# A nanobody against an SCP domain-containing protein from Haemonchus placei

The surface this nanobody covers on its target, an SCP domain-containing protein from Haemonchus placei, centres on a strand that runs from small hydrophobic residues to a pair of arginines. Helices bearing glutamates flank it. The binder meets this surface mainly with CDR2, CDR3 and part of its framework.

Target sequence: MYTNDLVWSDEWAKKALDWAKSPEYSENVDPDLVVAGRRLIDNASDKPVWKKILDVLEDQFDEAEAELESLPPGTVYGCSGYMGTRNTKDDYVTAVCLYEKQ

Starting nanobody: QVQLVESGGGLVQVGGSLRLSCVVSGSNFSKYEIGWYRQAPGKRREMVADIFPDGLTFYAGSVKGRFTISRDNAKKTSYLQMNNVKPEDTGVYYCRLVPGKKYWGQGTQVTVSS

Modelled complex:
Amino acid sequence: MYTNDLVWSDEWAKKALDWAKSPEYSENVDPDLVVAGRRLIDNASDKPVWKKILDVLEDQFDEAEAELESLPPGTVYGCSGYMGTRNTKDDYVTAVCLYEKQ
Amino acid sequence: QVQLVESGGGLVQVGGSLRLSCVVSGSNFSKYEIGWYRQAPGKRREMVADIFPDGLTFYAGSVKGRFTISRDNAKKTSYLQMNNVKPEDTGVYYCRLVPGKKYWGQGTQVTVSS
Repeated sequence: MYTNDLVWSDEWAKKALDWAKSPEYSENVDPDLVVAGRRLIDNASDKPVWKKILDVLEDQFDEAEAELESLPPGTVYGCSGYMGTRNTKDDYVTAVCLYEKQ
Repeated sequence: QVQLVESGGGLVQVGGSLRLSCVVSGSNFSKYEIGWYRQAPGKRREMVADIFPDGLTFYAGSVKGRFTISRDNAKKTSYLQMNNVKPEDTGVYYCRLVPGKKYWGQGTQVTVSS
């Protein structure tokens, strides 16, 4: 690994989960960087939910590559995935990572 | 570098309509979530509406049924259509991209008068 030394934070992982569960939660946090995505669930895919969450994150990491590479060592972060549901037609997968410089 | 410019604010009478725009440059716009927020004097900034790359939308309860968020990927622009405005809709309106750094620019002022 030749990238930044990022530090996992259970606190930021909980904030990421809260963000993933409700877009309104974003008004209550002020992270230095957000990497997130949301996608309707493709029931034709046999992939398990955790893989669908990772696929969303991979796409969003590609879009945020420059910002991620610029994070200083010691930046804390947390990530979470959430499957939101109203019914099977409205199901979605959300993945959120939040980063906070120290 | 990604930049966002909000516009379309102004004075509007109660019950009137106004359309705000958020123009984005320096990004692959179609891959981004777009959020609209507002802040009235002396109050916390609050989420108003959110639209995802696949078109899924979310609204704060206070604006549901009156405001509509949309996006035009060809113009790299998000719109917030404000209908039947109320005095409590007064404030500075901001847009935000996700992914991205939290970055609050000047915004666009909306003032609702009776």

Every structure and binding effect here is inferred by computation, not observed. Residues are numbered sequentially along each chain, without an antibody numbering scheme. Each mutant is built on, and compared with, the current lead, initially the starting nanobody.

## CDR2 beside the target's arginines

We begin with Leu56→Lys in CDR2, where the leucine rests against the target's Arg38 and Tyr92. The model suggests that this lowers affinity, so the leucine stays. The mutant cannot be placed reliably on the target, but a positive charge beside Arg38 is plausibly a poor substitute for a hydrophobic contact.

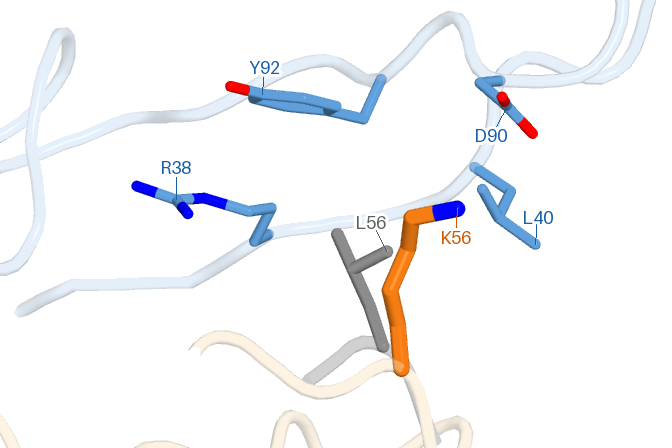
Leu56→Lys laid onto the earlier pose, with the old side chain gray, the new one orange, and target Arg38, Leu40, Asp90 and Tyr92 blue. These views use one predicted model apiece and draw its polar contacts as dashes; the text follows the consensus of the predictions, so the two can differ.

Leu56→Thr puts a short polar side chain at the same contact with target Arg38 and Tyr92. After this mutation the binder is predicted to bind more loosely, and the mutant is dropped. The pose is again uncertain. Threonine is uncharged, so the site probably needs nonpolar bulk as well.

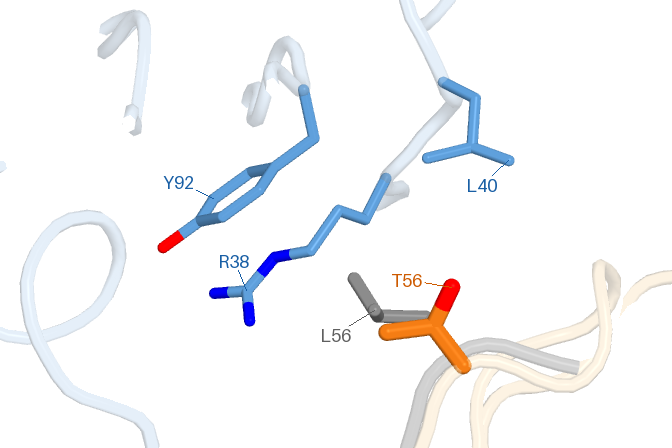
Leu56→Thr laid onto the earlier pose, near target Arg38, Leu40 and Tyr92.

Next door, Thr57→Trp replaces a binder residue with no consistent target contact. Carrying it, the binder is predicted to bind better, and this mutant becomes the current lead. The tryptophan lies against Arg86 in a target loop, and an indole is a good partner for arginine's flat, charged end. In CDR3, Pro99 also gains contact with target Gln60, and Lys102 hydrogen-bonds to the backbone of target Asp30.

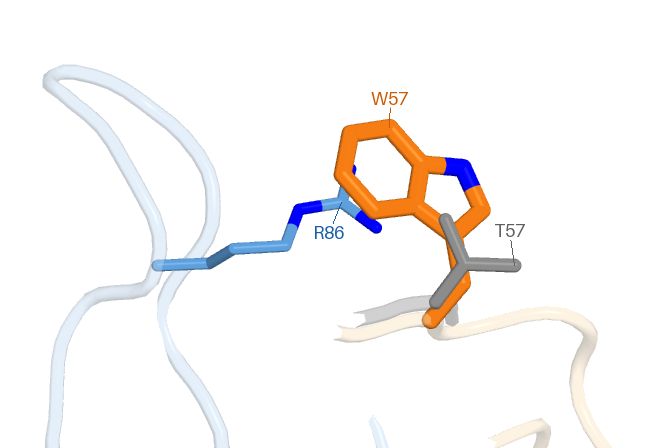
Thr57→Trp beside target Arg86.

Trp57→Glu and Phe58→Tyr come together. The tryptophan touches target Arg86, while the phenylalanine sits among target Pro23, Arg38, Arg86 and Tyr92. When both are applied, contact with the target is expected to weaken, so neither is kept. No dependable pose emerges. Losing the indole or crowding in a hydroxyl could each be responsible.

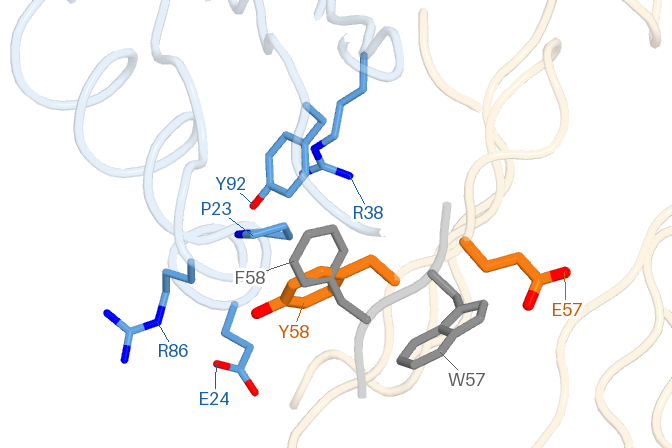
Trp57→Glu and Phe58→Tyr with target Pro23, Glu24, Arg38, Arg86 and Tyr92.

## CDR3 and the acidic helix

Pro99→Ala alters a CDR3 residue that leans on the target's Gln60 and Ala64. The model suggests higher affinity, and the mutation joins the current lead. The alanine makes no lasting contact itself, but the pose shifts. Binder Asn28 now hydrogen-bonds to target Glu63, and binder Arg96 to target Ser26. Binder Tyr37 trades its bond to Ser26 for contact with target Glu27, while binder Met47 loses its backbone bond to that glutamate. Binder Glu46 also no longer sits close to Glu27. Removing the rigid proline may let the whole interface settle with less repulsion.

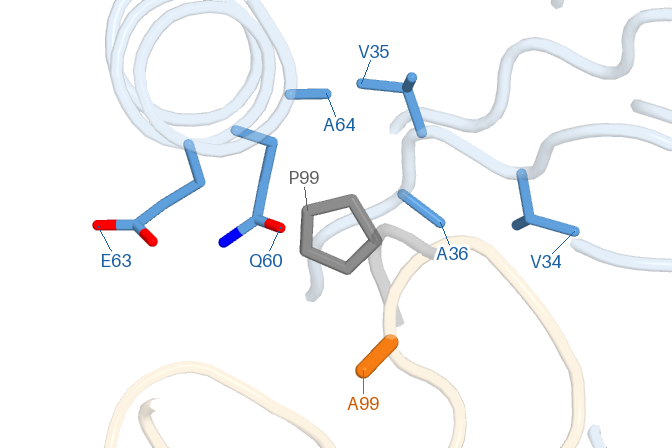
Pro99→Ala with target Val34, Val35, Ala36, Gln60, Glu63 and Ala64.

## Around the target's Pro23 and central strand

Asp50→Tyr enlarges a CDR2 residue that sits against target Pro23. After this mutation the binder is predicted to bind far more loosely, and the aspartate stays. With no trustworthy pose, I can only infer that the ring is too large, or that a negative charge is useful so near target Arg38.

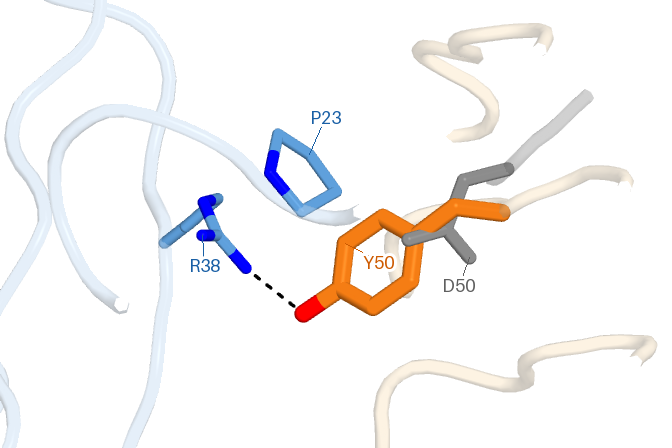
Asp50→Tyr near target Pro23 and Arg38.

Phe58→Leu changes the binder ring that bridges target Pro23, Arg38 and Tyr92. The mutant is expected to bind worse than the current lead and is set aside. Leucine keeps Tyr92 and touches target Arg86, but loses Pro23 and Arg38. A salt bridge from binder Lys102 to target Glu27 also goes. Hydrophobicity alone seems insufficient to replace the phenyl ring's flat reach.

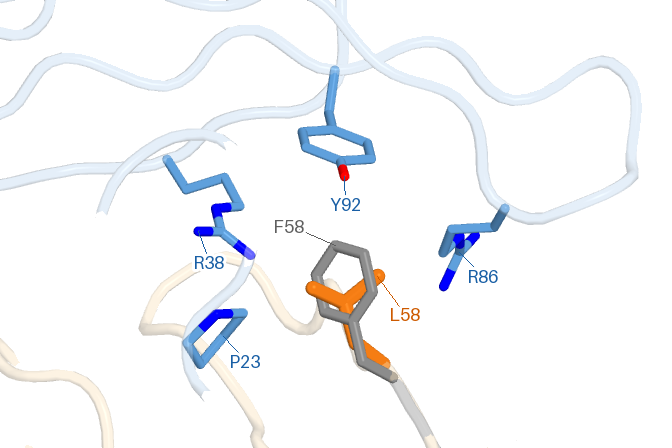
Phe58→Leu among target Pro23, Arg38, Arg86 and Tyr92.

Asp54→Leu replaces a CDR2 aspartate that contacts target Arg39 and Leu40 and hydrogen-bonds to the Leu40 backbone. With this applied, the modelled binding weakens greatly, so it is not kept. The new leucine only grazes Leu40. Although similar in size to aspartate, it cannot accept a hydrogen bond or complement the arginine's charge, which probably explains the loss.

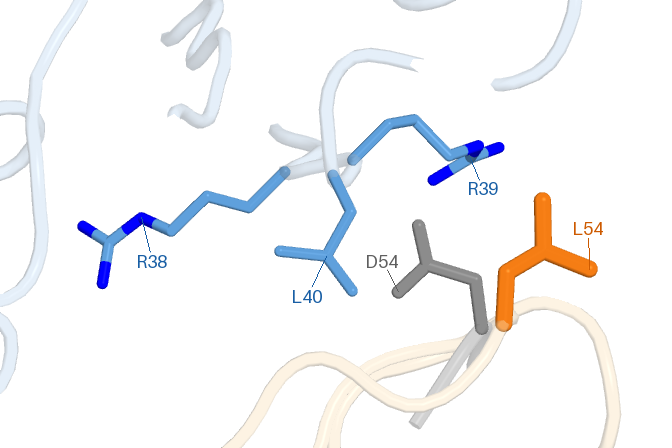
Asp54→Leu beside target Arg38, Arg39 and Leu40.

Val98→Ala trims a CDR3 side chain resting on target Val34. The model suggests much lower affinity, and the valine stays. The complex has no well-defined pose. My reading is that the valine fills a hydrophobic space that a lone methyl group leaves open.

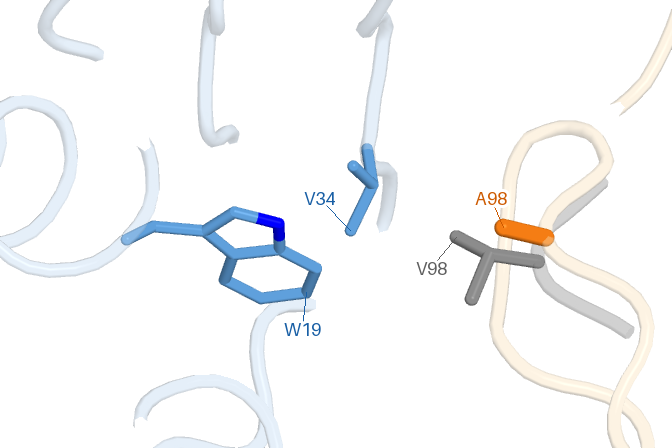
Val98→Ala near target Trp19 and Val34.

Asp54→Met returns to the aspartate that holds target Arg39 and Leu40. After this mutation the binder is expected to bind more loosely, and the current lead stands. Methionine, like leucine, makes only a glancing contact with Leu40. Its flexibility may soften the penalty, but both substitutions point to a need for the polar interaction.

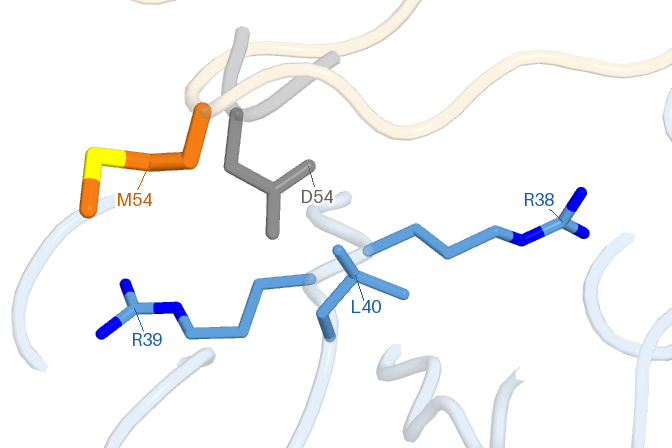
Asp54→Met beside target Arg38, Arg39 and Leu40.

## The margins of CDR2 and the CDR3 loop

Tyr59→Phe removes a hydroxyl from a binder residue that makes no regular contact with the target. The mutant is predicted to bind about as well as the current lead and is not adopted. The phenylalanine also stays clear of the target, so the hydroxyl seems dispensable. A backbone hydrogen bond from binder Trp57 to target Arg86 appears, without evident benefit.

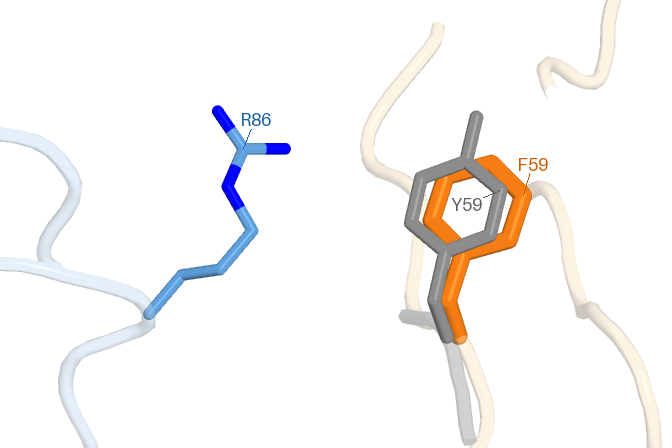
Tyr59→Phe with target Arg86.

Trp57→Ala is paired with Gly100→Ala. The tryptophan covers target Arg86, and the CDR3 glycine forms a backbone-to-backbone hydrogen bond with target Val34. When both are applied, contact with the target is predicted to weaken sharply, and both are discarded. The pose is unresolved. Losing the indole is a reasonable suspect, given its earlier benefit, but the two mutations cannot be separated here.

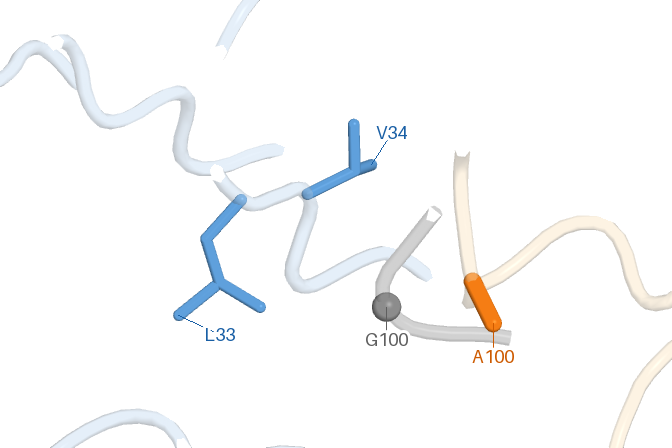
Gly100→Ala beside target Leu33 and Val34.

Pro53→Ser changes a CDR2 residue with no persistent target contact. The model suggests that affinity stays about where it was, and the proline is retained. Serine just brushes target Arg38, so this position appears to accept a small polar residue without profiting from it.

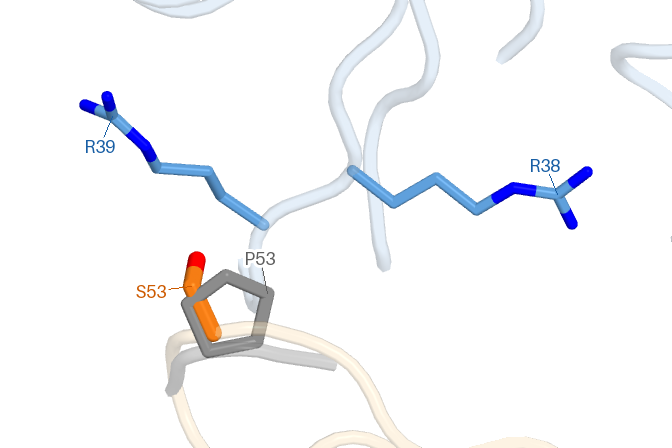
Pro53→Ser near target Arg38 and Arg39.

Lys101→Gly strips a CDR3 side chain that only skims target Asp32. After this mutation the computed binding is looser, so the lysine stays. Glycine has no stable contact, but so faint an interaction hardly explains the loss. Longer-range attraction to the aspartate, or a floppier loop, might account for it.

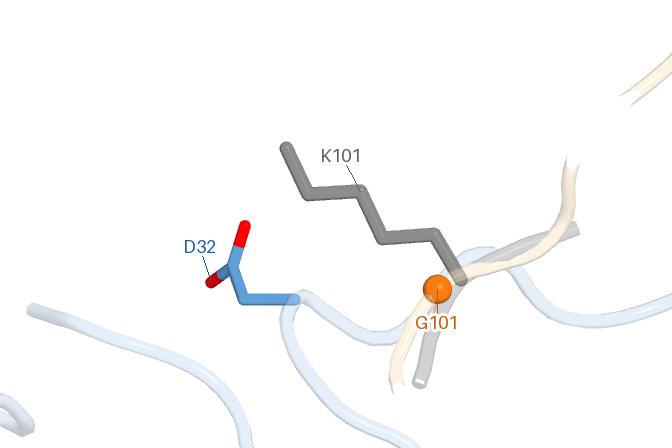
Lys101→Gly near target Asp32.

## The arginine patch and the flanking helices

Leu56→Tyr puts a ring where the binder's leucine now contacts target Arg38, Leu40 and Tyr92. This mutant is predicted to bind much like the current lead, which remains unchanged. Tyrosine keeps Arg38 and Tyr92 and exchanges Leu40 for target Arg86. Binder Tyr37, Arg44 and Trp57 gain hydrogen bonds, while binder Arg96 and Lys102 lose salt bridges to target Glu27, and binder Lys31 leaves target Glu63. Taken with lysine and threonine, this suggests that position 56 wants a sizeable, uncharged, largely hydrophobic side chain.

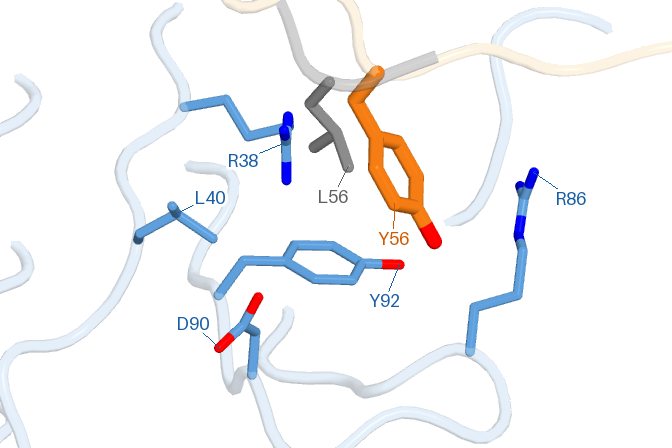
Leu56→Tyr among target Arg38, Leu40, Arg86, Asp90 and Tyr92.

Phe52→Glu comes with Gly100→Phe. The binder's Phe52 lies against target Arg38, and Gly100 makes its backbone bond to target Val34. When both are applied, contact with the target is expected to strengthen, and this mutant becomes the current lead. Glu52 still contacts Arg38 and forms salt bridges with both it and target Arg39. Phe100 keeps the backbone bond and lays its ring against Glu63, Ala64 and Glu67 on the target helix. Elsewhere, binder Arg45 pairs with target Glu27 and binder Pro53 meets Arg39, while binder Val98 leaves Val34. Charge matching and added buried surface are both plausible gains, but neither mutation is tested alone.

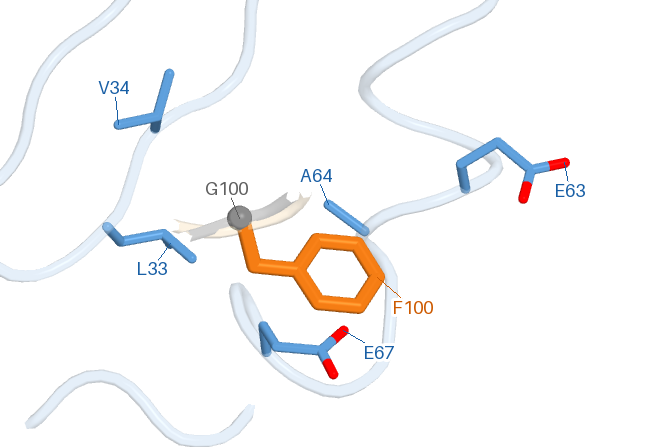
Gly100→Phe with target Leu33, Val34, Glu63, Ala64 and Glu67.

Glu33→Thr and Arg96→Tyr alter a CDR1 glutamate salt-bridged to target Arg38 and a CDR3 arginine hydrogen-bonded to target Ser26. The model suggests that the pair leaves affinity far lower, and neither is kept. Threonine scarcely reaches Arg38, and tyrosine finds no steady partner. Binder Asp50 pairs with Arg38 instead, but both it and binder Met47 lose target Pro23, and binder Glu52 loses its bridge to target Arg39. Either mutation could drive this rearrangement.

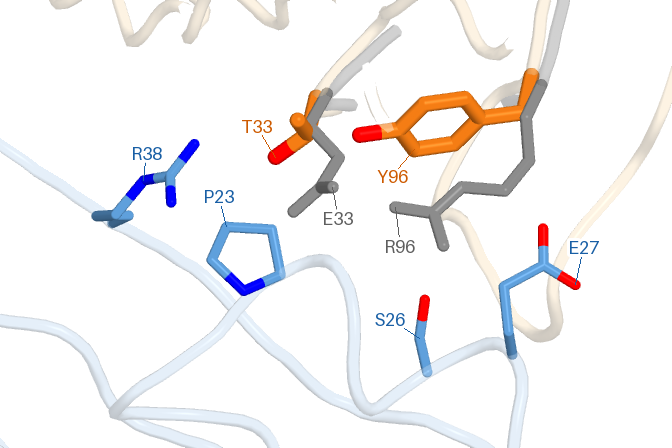
Glu33→Thr and Arg96→Tyr with target Pro23, Ser26, Glu27 and Arg38.

Arg96→Thr, on its own, replaces the arginine that bonds to target Ser26. After this mutation the binder is expected to bind far more loosely, so the arginine stays. Threonine makes no sustained contact, and although binder Lys102 takes over the bond to Ser26, much the same rearrangement follows, with binder Met47 and Asp50 leaving target Pro23. The long, positive side chain probably helps hold the binder in register near target Glu27. Losing it could suffice to explain the preceding result, leaving Glu33's contribution unknown.

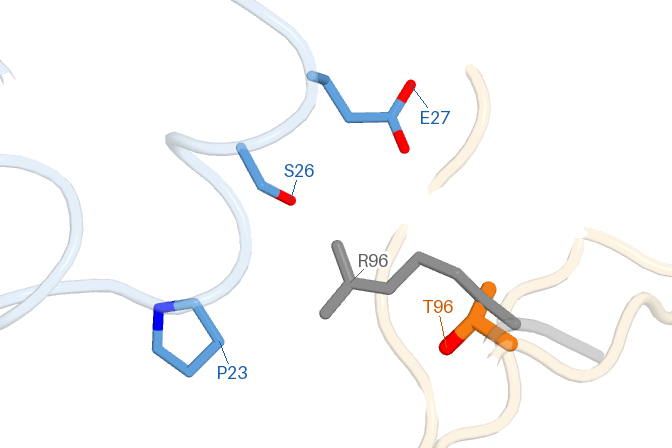
Arg96→Thr near target Pro23, Ser26 and Glu27.

Asp50→Arg reverses the charge of the binder residue resting on target Pro23. The mutant is predicted to bind far worse than the current lead and is dropped. Arginine keeps that contact and even hydrogen-bonds to the Pro23 backbone, but it brings a positive charge close to target Arg38, and binder Glu52 loses its bridge to target Arg39. Repulsion is a likely cause, though the tyrosine result suggests that bulk or loss of the acid also matters.

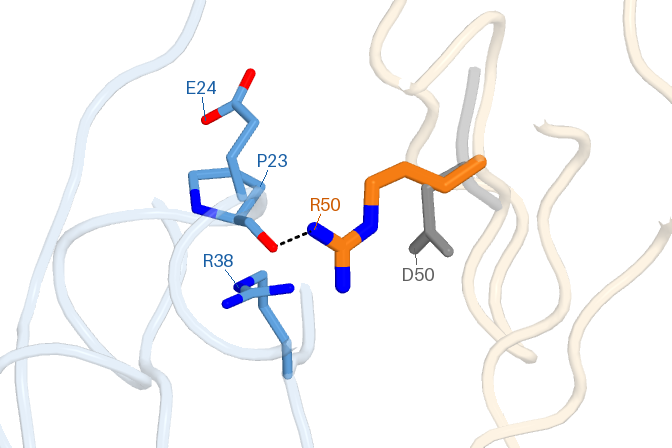
Asp50→Arg with target Pro23, Glu24 and Arg38.

## The assembled interface

The best design of the run carries Phe52→Glu, Thr57→Trp, Pro99→Ala and Gly100→Phe. It is predicted to bind far better than the starting nanobody, with a confidently modelled interface.

Final nanobody: QVQLVESGGGLVQVGGSLRLSCVVSGSNFSKYEIGWYRQAPGKRREMVADIEPDGLWFYAGSVKGRFTISRDNAKKTSYLQMNNVKPEDTGVYYCRLVAFKKYWGQGTQVTVSS

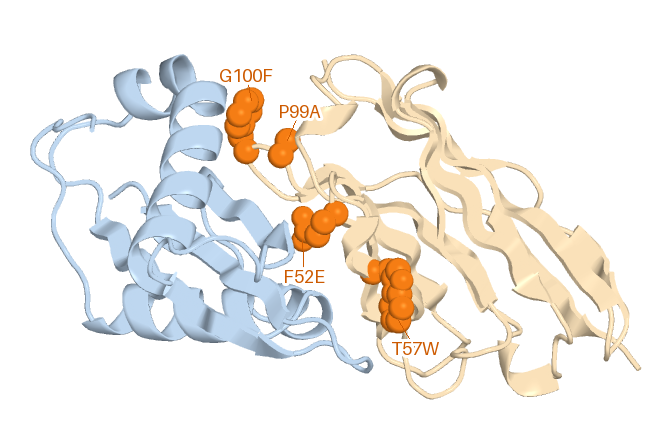
The whole final complex, with the target pale blue, the binder pale orange, and side chains that differ from the start as orange spheres.

Around the target's Arg38 and Arg39, the predictions favor an acidic binder surface: Glu33 and Glu52 form salt bridges, Asp54 bonds to the backbone of target Leu40, and compact Asp50 sits against target Pro23. Beside these they favor nonpolar bulk, with leucine or tyrosine at binder position 56, phenylalanine at 58 spanning target Pro23, Arg38 and Tyr92, and tryptophan at 57 against target Arg86.

In CDR3 they favor Arg96 reaching target Ser26, valine at 98 (which ends up against target Trp19), alanine over proline at 99, and lysine over glycine at 101. Position 100 pairs with the backbone of target Val34, and a phenylalanine there covers the neighbouring helix, though its predicted benefit is seen only together with Glu52.

The predictions argue against positive charge near the target's Arg38, large residues at binder position 50, hydrophobic replacements for Asp54, and smaller side chains at 56, 58, 96 or 98. Binder positions 53 and 59 appear tolerant of the modest changes tried.